The target was a putative alpha-N-acetylgalactosamine-specific lectin-like protein from Aspidochirotida.

Target sequence: MKRPNVITHLLLVLNATYVASSLLDVCHTCRSPWLHFDNNCYLFVDIPSNFTEAELFCQEMSDCDRPSHLASIHSVEEHTFIVETMLKLWRNDTADLQAWIGRSQPGTLTPAAWTDETSTGYDLTYPSNVDSTSTWFHTYCYQDLRFVCKK

Starting binder: MKYKLEDLRDVLAALLTVINKYPRNPDITEEEMEEVVQMAEELMEEFPDDRPTRMIYRHFKRMLEEQ

Co-folded model of the target and the binder:
């Protein structure tokens, strides 16, 4: 069975977009390539970018009344979904298993905050390097990394 | 034939499927990649101040030139 090529897939998405906007409430769904988890949509972006550019990219992908930002993480289940999806999408590139999420701490005396302004009650930060378990760690915001948007 | 800005976001997100797969996807030819870049160029002409469009276009161009 022959897989559809990328151009055919893109054309199908374009046609589905026109039909969907007339037939469905697109504001309550996760349109491909956004992935659904729990009550949110996630976009995995393989464009190495600094933190500021990545956050602005995510913000401009907002739709309807769903603001989009670099992903916040509020549960072990959400963290697992993001890490496993990164591994699935990018598994052949072990040097780039890192991605920006929306945790920002401008200085050591400033509390960390999510760029989407949600609660910081869940915090999984420790000084391990990125491996098969992937953990949160701090790096210089001008480093170019892949990133994850959440809306 | 014009896209509304809301439709633009869906098109750009679909283009990200190509970015996530190329060059590691053997089903994407260089000719298909050039067609995708041309589509991104048309979007740049229509929406030159759109940041996701600029970032995606610049990335496609870089991927093609690095081949």
């Amino acid at each position: 069975m022959k897989r559809p090529n990328v151009i055919t897939h893109l054309l199908l998405v374009l046609n589905a977009t026109y039909v969907a906007s007339s037939l469905l409430d697109v504001c309550h769904t996760c349109r491909s390539p956004w992935l659904h988890f729990d009550n949110n949509c996630y976009l995995f972006v393989d464009i190495p970018s600094n933190f500021t550019e990545a956050e602005l990219f995510c913000q401009e992908m907002s739709d309807c009344d769903r603001p989009s930002h670099l992903a916040s993480i509020h549960s072990v289940e959400e963290h697992t979904f993001i890490v496993e999806t990164m591994l699935k999408l990018w598994r052949n590139d072990t040097a780039d298993l890192q991605a920006w999420i929306g945790r920002s701490q401008p200085g050591t005396l400033t509390p960390a905050a999510w760029t989407d302004e949600t609660s910081t009650g869940y915090d999984l930060t420790y000084p391990s390097n990125v491996d098969s378990t992937s953990t949160w760690f701090h790096t210089y915001c001008y480093q170019d990394l892949r990133f994850v948007c959440k809306k | 034939m014009k896209y509304k800005l809301e439709d633009l976001r869906d098109v750009l997100a679909a283009l990200l499927t190509v970015i996530n797969k190329y060059p590691r996807n053997p089903d994407i030819t260089e000719e298909e990649m050039e067609e995708v870049v041309q589509m991104a160029e048309e979007l740049m002409e229509e929406f030159p101040d759109d940041r996701p469009t600029r970032m995606i276009y610049r990335h496609f161009k870089r991927m093609l030139e690095e081949q």

Every structure and every effect on binding described here was computed rather than measured, so take each as a plausible guess.

The first mutant put asparagine in place of the binder's Asp50 and lysine in place of Arg51, and it ranked lower than the starting design. Asn50 removed a like charge near the target's Glu60. But Arg51, on helix 3, had held that glutamate through a salt bridge and a backbone hydrogen bond, and in the shifted pose lysine kept only the packing against target Leu56. That loss may have outweighed the relief from repulsion.

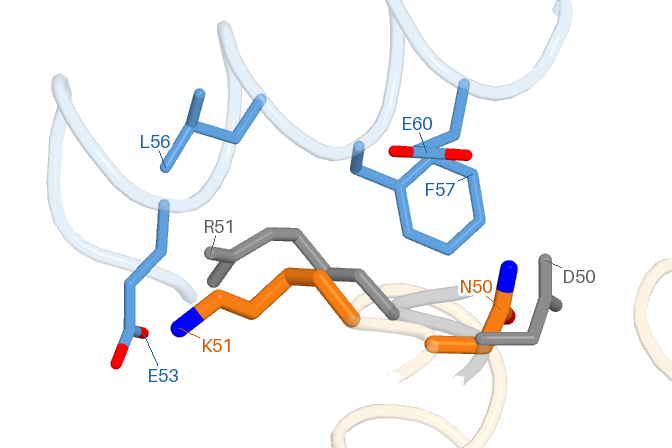
Asparagine in place of Asp50 and lysine in place of Arg51 near target Leu56 and Glu60, with old side chains gray, new ones orange and target residues blue. The close-ups each come from a single predicted structure, whose polar contacts are dashed; the text follows the consensus of the predictions, so the two can differ.

Methionine in place of Leu16 and leucine in place of Asn20, both on the binder's helix 1, were expected to hurt badly. Leu16 had nestled against target Leu43, Val45, Ile47 and Phe57, whereas methionine reached only Val45 and Ile47. Leu20, with no polar side chain, could not replace asparagine's hydrogen bonds to the target backbone at Phe44 and Asp46.

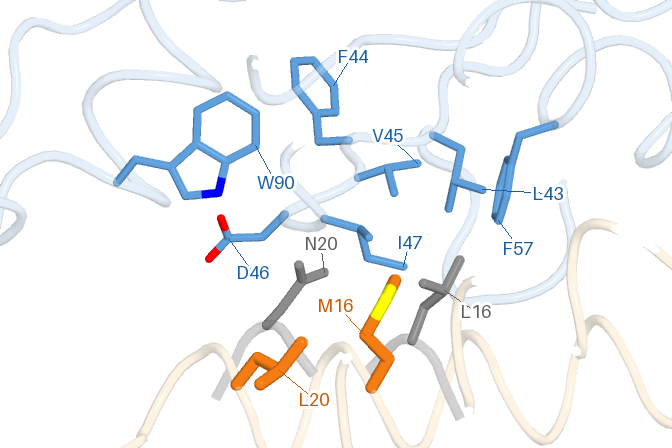
Methionine in place of Leu16 and leucine in place of Asn20, beside target Leu43 through Ile47 and Phe57.

With asparagine in place of Leu16 and valine in place of Thr17, the binder ranked far lower. Val17 gained packing against target Pro33, while Asn16 traded leucine's hydrophobic contacts for a hydrogen bond to the backbone of target Phe44. That was probably poor compensation on so greasy a patch.

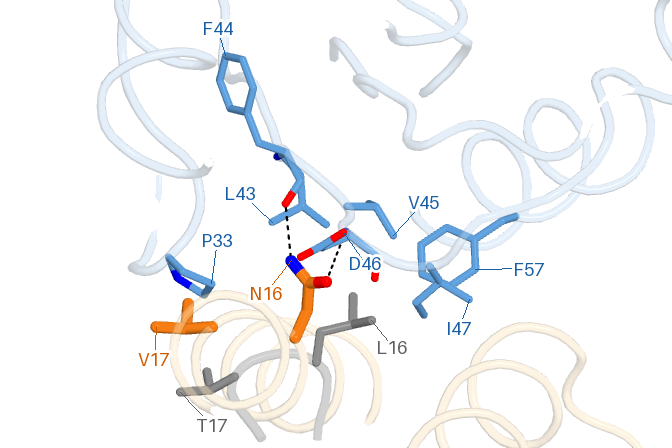
Asparagine in place of Leu16 and valine in place of Thr17, near target Pro33, Phe44 and Phe57.

Next came aspartate in place of Asn20 and glutamine in place of the loop residue Ile28, a mutant that ranked far lower. The original residues had bonded to the target backbone and rested against target Val6, respectively. No reliable pose emerged, so the new contacts could not be read.

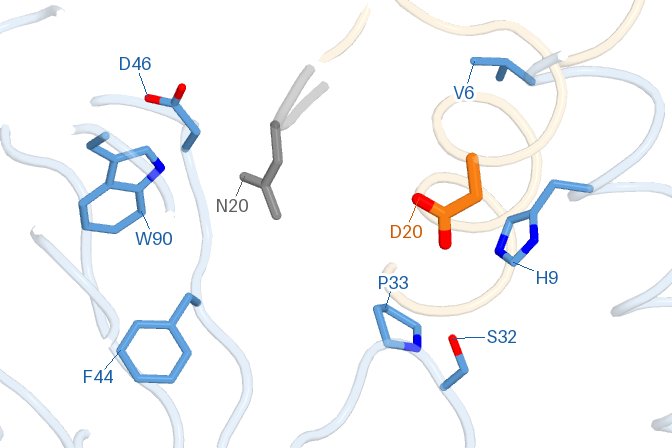
Aspartate in place of Asn20 near target Phe44 and Asp46, with the mutant laid onto the earlier design's pose.

Serine in place of Ala14, with lysine in place of Arg51, was expected to hurt a great deal. Ser14 settled against target Pro33, which alanine had only grazed, but Lys51 found no lasting partner and the binder's Val18 left target Val6. Both lysine mutants had now lost the grip on target Glu60, suggesting that positive charge alone was not enough.

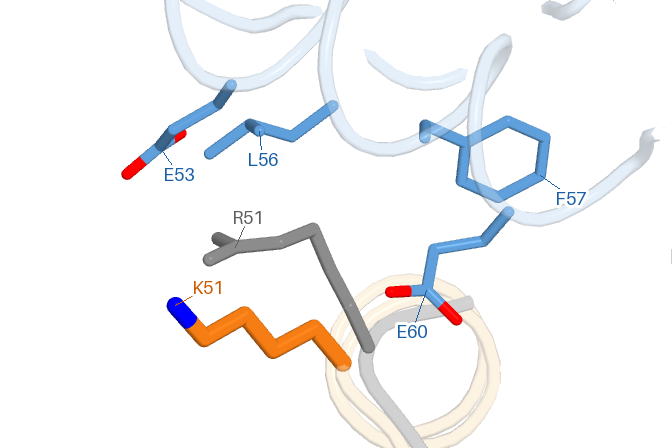
Lysine in place of Arg51, near target Glu53, Leu56 and Glu60.

Aspartate in place of Ala14 and alanine in place of Pro52 sent the design far down the ranking. The pose moved, bringing Asp14 against target Leu11, presumably an awkward neighbor for a charge. On helix 3, Ala52 kept target Phe57 and made a backbone hydrogen bond to Glu60, but gave up proline's packing against Glu60 and Met61.

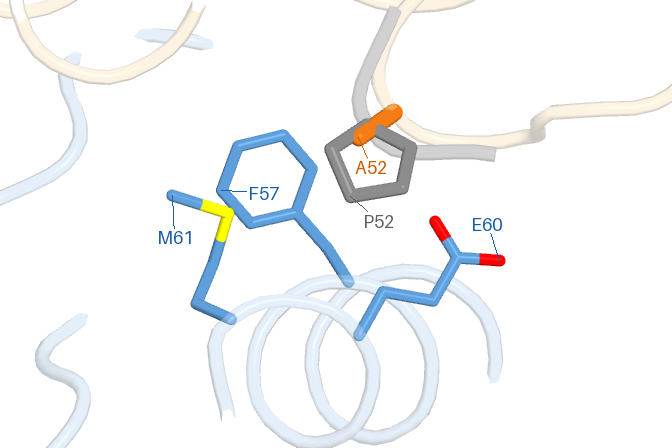
Alanine in place of Pro52, beside target Phe57, Glu60 and Met61.

A mutant with valine in place of Leu16 and asparagine in place of Arg51 ranked far lower. It shortened the side chain covering the target's hydrophobic patch and removed the charge paired with target Glu60. Either could have mattered, but the pose was too uncertain to say.

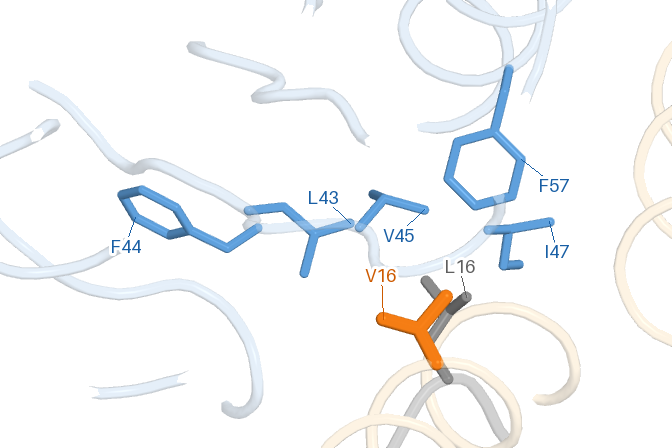
Valine in place of Leu16, with target Leu43, Val45, Ile47 and Phe57.

Asparagine in place of Thr17 and phenylalanine in place of Val36, on helix 2, left the ranking about level. Both original residues had only skimmed the target. In a shifted pose, Asn17 brushed target Phe44 and Phe36 made no consistent contact, so probably little was at stake.

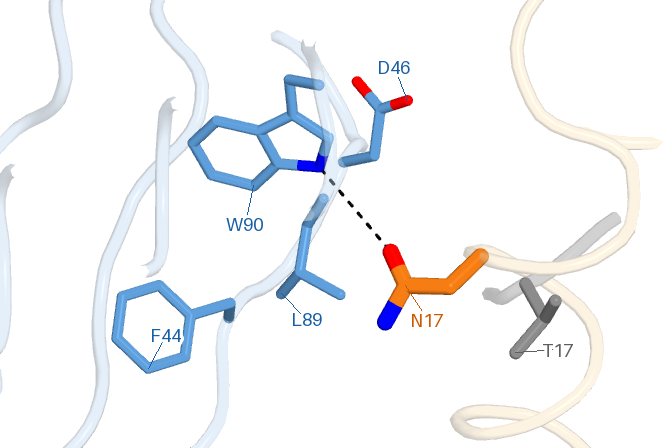
Asparagine in place of Thr17 near target Phe44 and Asp46, with the old binder laid onto the new pose.

Leucine in place of Val36 and lysine in place of Met39, both on helix 2, were expected to hurt. Leu36 stayed marginal, and the binder's Val18 lost target Val6. Where methionine had grazed target Leu10, lysine lay against target Leu14, perhaps a poor setting for a charge. The starting design remained the running best.

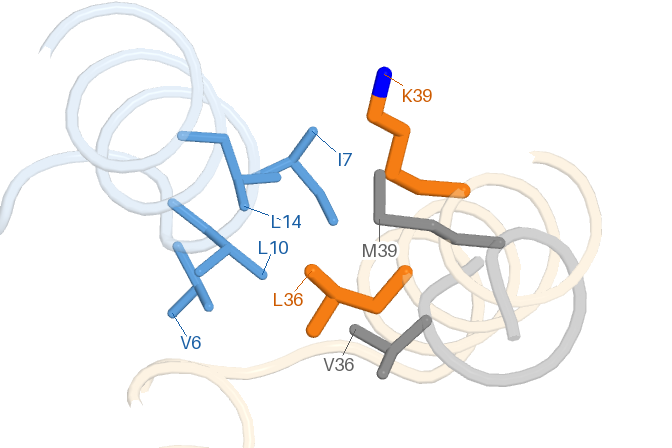
Leucine in place of Val36 and lysine in place of Met39, near target Val6, Ile7, Leu10 and Leu14.

With leucine in place of Ala13 and glutamate in place of Arg24, the binder ranked higher and became the running best. On helix 1, alanine had rested against target Pro33, while leucine reached lightly across Pro33, Leu43, Phe57 and Met61. In the loop, Glu24 had no stable contact, shedding both arginine's salt bridge to target Asp93 and its closeness to the like-charged Arg146. The pose shifted, bringing binder Leu15 onto target Ile7 and binder Met39 onto target Leu11. Broader hydrophobic coverage or reduced repulsion could explain the gain, and both substitutions were carried forward.

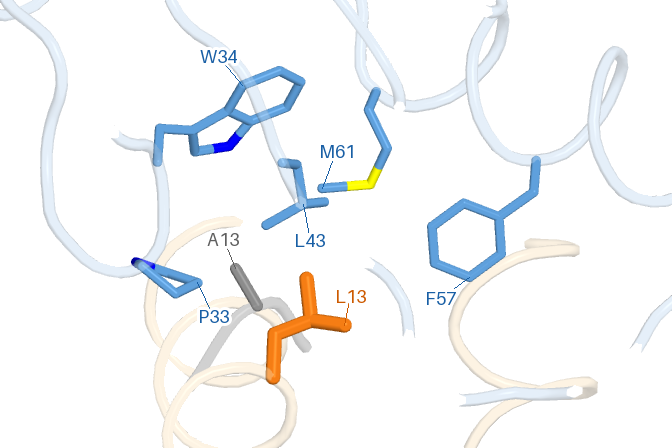
Leucine in place of Ala13, among target Pro33, Leu43, Phe57 and Met61.

Proline in place of Asp10 and valine in place of Leu13 ranked lower than this new running best. Val13 packed against target Pro33 and Leu43, but Pro10 lost aspartate's salt bridge to target Arg31. Proline and valine are also poor helix formers, which may have unsettled helix 1.

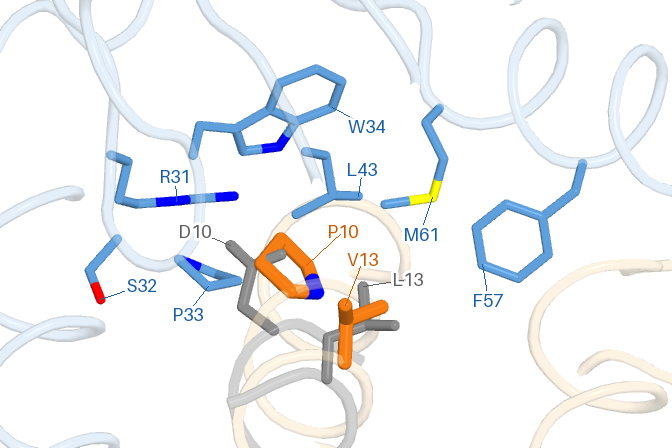
Proline in place of Asp10 and valine in place of Leu13, near target Arg31, Pro33 and Leu43.

Asparagine in place of Leu15, together with methionine in place of Asp27, was expected to hurt. The binder's loop position 27 had no regular partner before or after. The likelier cause lay on helix 1, where leucine had covered target Ile7 and Leu10 and the polar asparagine held neither.

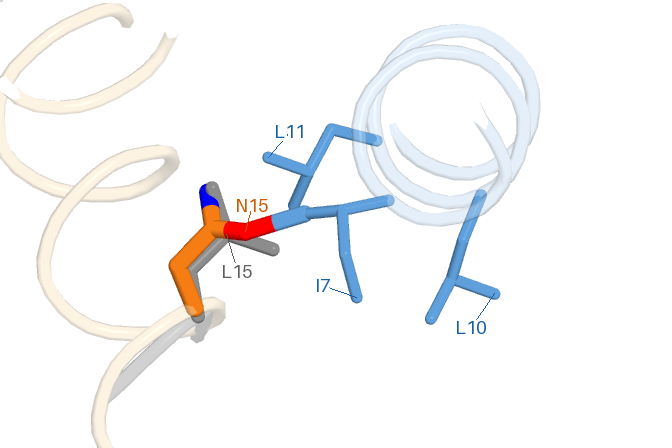
Asparagine in place of Leu15, near target Ile7, Leu10 and Leu11.

Putting isoleucine in place of both Val18 and Pro52 gave a far lower ranking. Ile18 packed against target Leu10 and Ile52 kept proline's partners, so the local contacts did not explain it. The added bulk may have driven the accompanying change of pose, which separated binder Asp7 from target Arg31 and binder Asp10 from target Pro33.

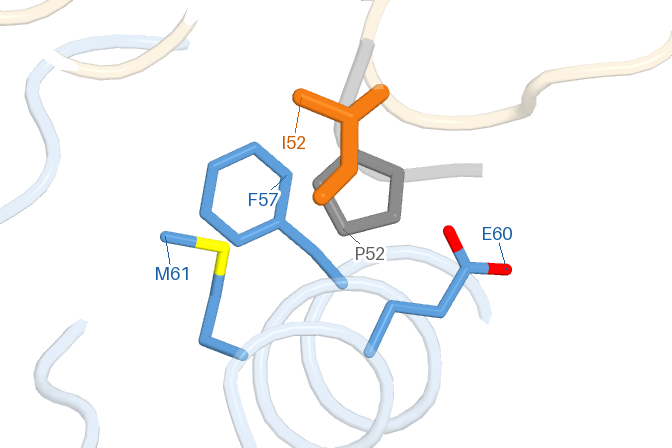
Isoleucine in place of Pro52, beside target Phe57, Glu60 and Met61.

Serine in place of Asp50 and arginine in place of His59 were expected to help, and both joined the running best. Ser50 removed the negative charge near target Glu60, this time with binder Arg51 retained. On helix 3, histidine had simply leaned on target Ile47. Arginine kept that contact, reached Pro48, and engaged Asp46 through a salt bridge and a hydrogen bond to its backbone. The binder's Met55 also gained target Ile47 and Phe147. Each substitution plausibly suited an acidic neighbor, though neither was tested alone.

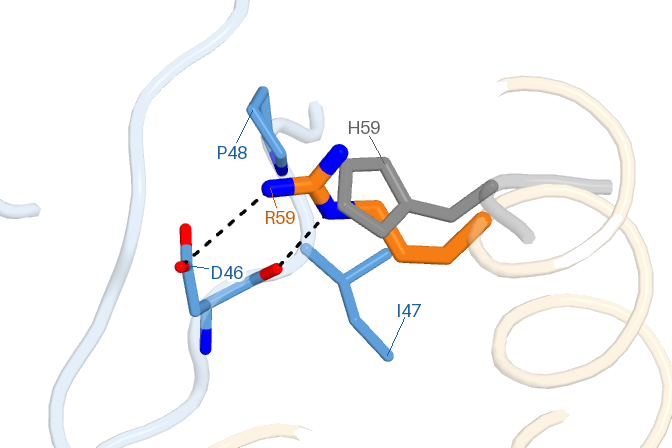
Arginine in place of His59, beside target Asp46, Ile47 and Pro48.

Valine in place of Ile19 and alanine in place of Pro52 made little difference to the ranking and were not kept. By now, binder position 19 was marginal with either residue. Ala52 again lost target Met61 and bonded through its backbone to Glu60. The binder's Arg51 lost its salt bridge to that glutamate, but a new hydrogen bond from Ser50 may have compensated.

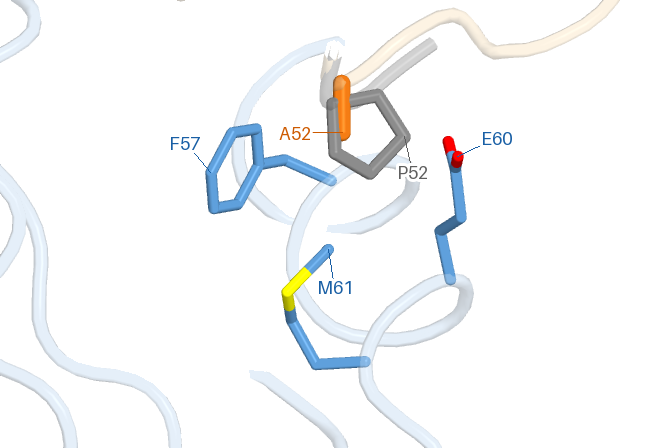
Alanine in place of Pro52, with target Phe57, Glu60 and Met61.

With histidine in place of Leu16 and leucine in place of Met39, the design ranked far lower. Leu16 had been lying against target Asp46 and Ile47, whereas histidine scarcely reached Asp46, and Leu39 lost target Leu11. Every replacement of Leu16 had fared badly, suggesting a need for leucine's particular shape, although each came with another substitution.

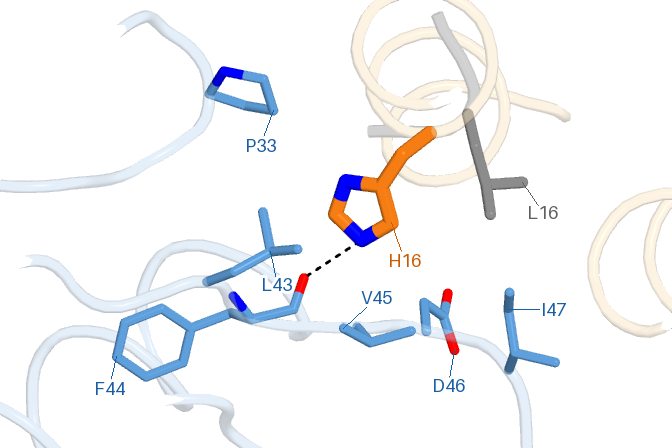
Histidine in place of Leu16, near target Leu43, Asp46 and Ile47.

Phenylalanine in place of Tyr3 and glutamate in place of Asp10 were expected to hurt. In the binder's opening loop, Phe3 lost tyrosine's contact with target Asn15. Glu10 kept the salt bridge to target Arg31 but no longer packed against Tyr18 and Pro33, and the pose moved. Preserving the charge apparently did not preserve the fit.

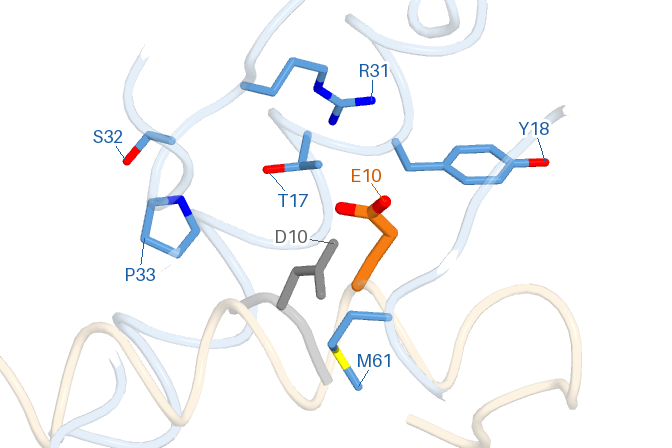
Glutamate in place of Asp10, near target Tyr18, Arg31 and Pro33.

Asparagine in place of Asp10 and alanine in place of Pro52 ranked about even with the running best, which stayed unchanged. Asn10 kept target Pro33 while losing Tyr18 and the salt bridge to Arg31, so that bridge seemed dispensable here. Around target Glu60, hydrogen bonds from the binder's Ser50 and Ala52 again appeared as Arg51's salt bridge went.

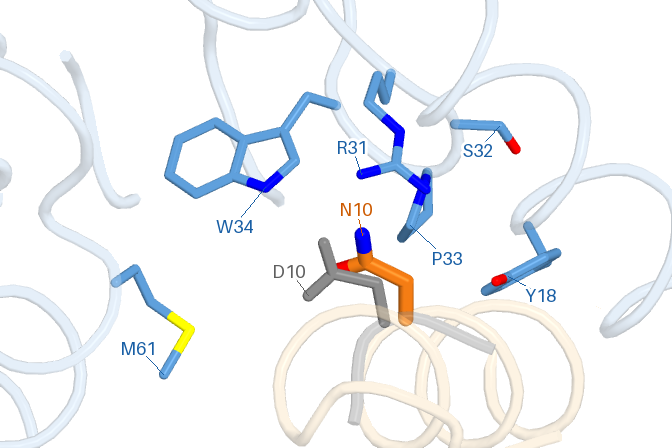
Asparagine in place of Asp10, near target Tyr18, Arg31 and Pro33.

The best design overall carried leucine in place of Ala13, glutamate in place of Arg24, serine in place of Asp50 and arginine in place of His59. It ranked far higher than the start, and its interface was predicted with confidence.

Final binder: MKYKLEDLRDVLLALLTVINKYPENPDITEEEMEEVVQMAEELMEEFPDSRPTRMIYRRFKRMLEEQ

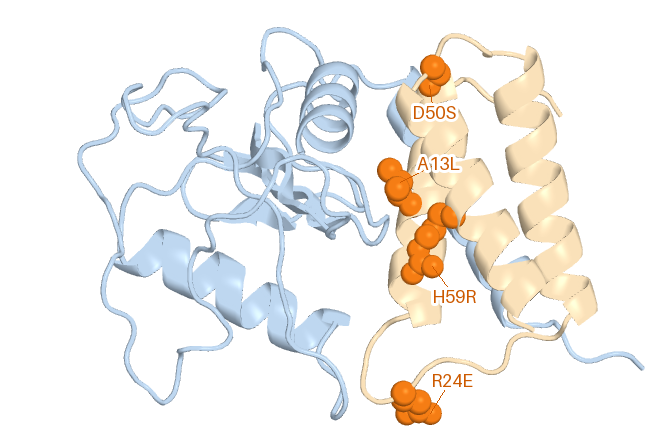
The whole final complex, with the target pale blue, the binder pale orange and the side chains that differ from the start as orange spheres.

So what did this target want? On the binder's helix 1, the predictions favored hydrophobic coverage: Leu13 against target Phe57, Leu15 against Ile7 and Leu10, and especially Leu16 against Asp46 and Ile47. Beside these, they favored a neutral hydrogen bonder, Asn20, facing target Asp46. On helix 3, they favored Arg51 facing target Glu53 and Glu60, and Arg59 facing target Asp46, with a compact proline or alanine at 52 and Met55 packed between the arginines.

Because substitutions came in pairs, these individual roles remained inferences. The predictions leaned toward removing like charges, with a neutral residue at binder position 50 and no arginine at 24. They argued against replacing Leu16, Asn20 or Arg51, even with similar residues, against proline or glutamate at 10 and isoleucine at 52, and against polar or charged side chains facing the hydrophobic side of the target's helix from Val6 to Leu14.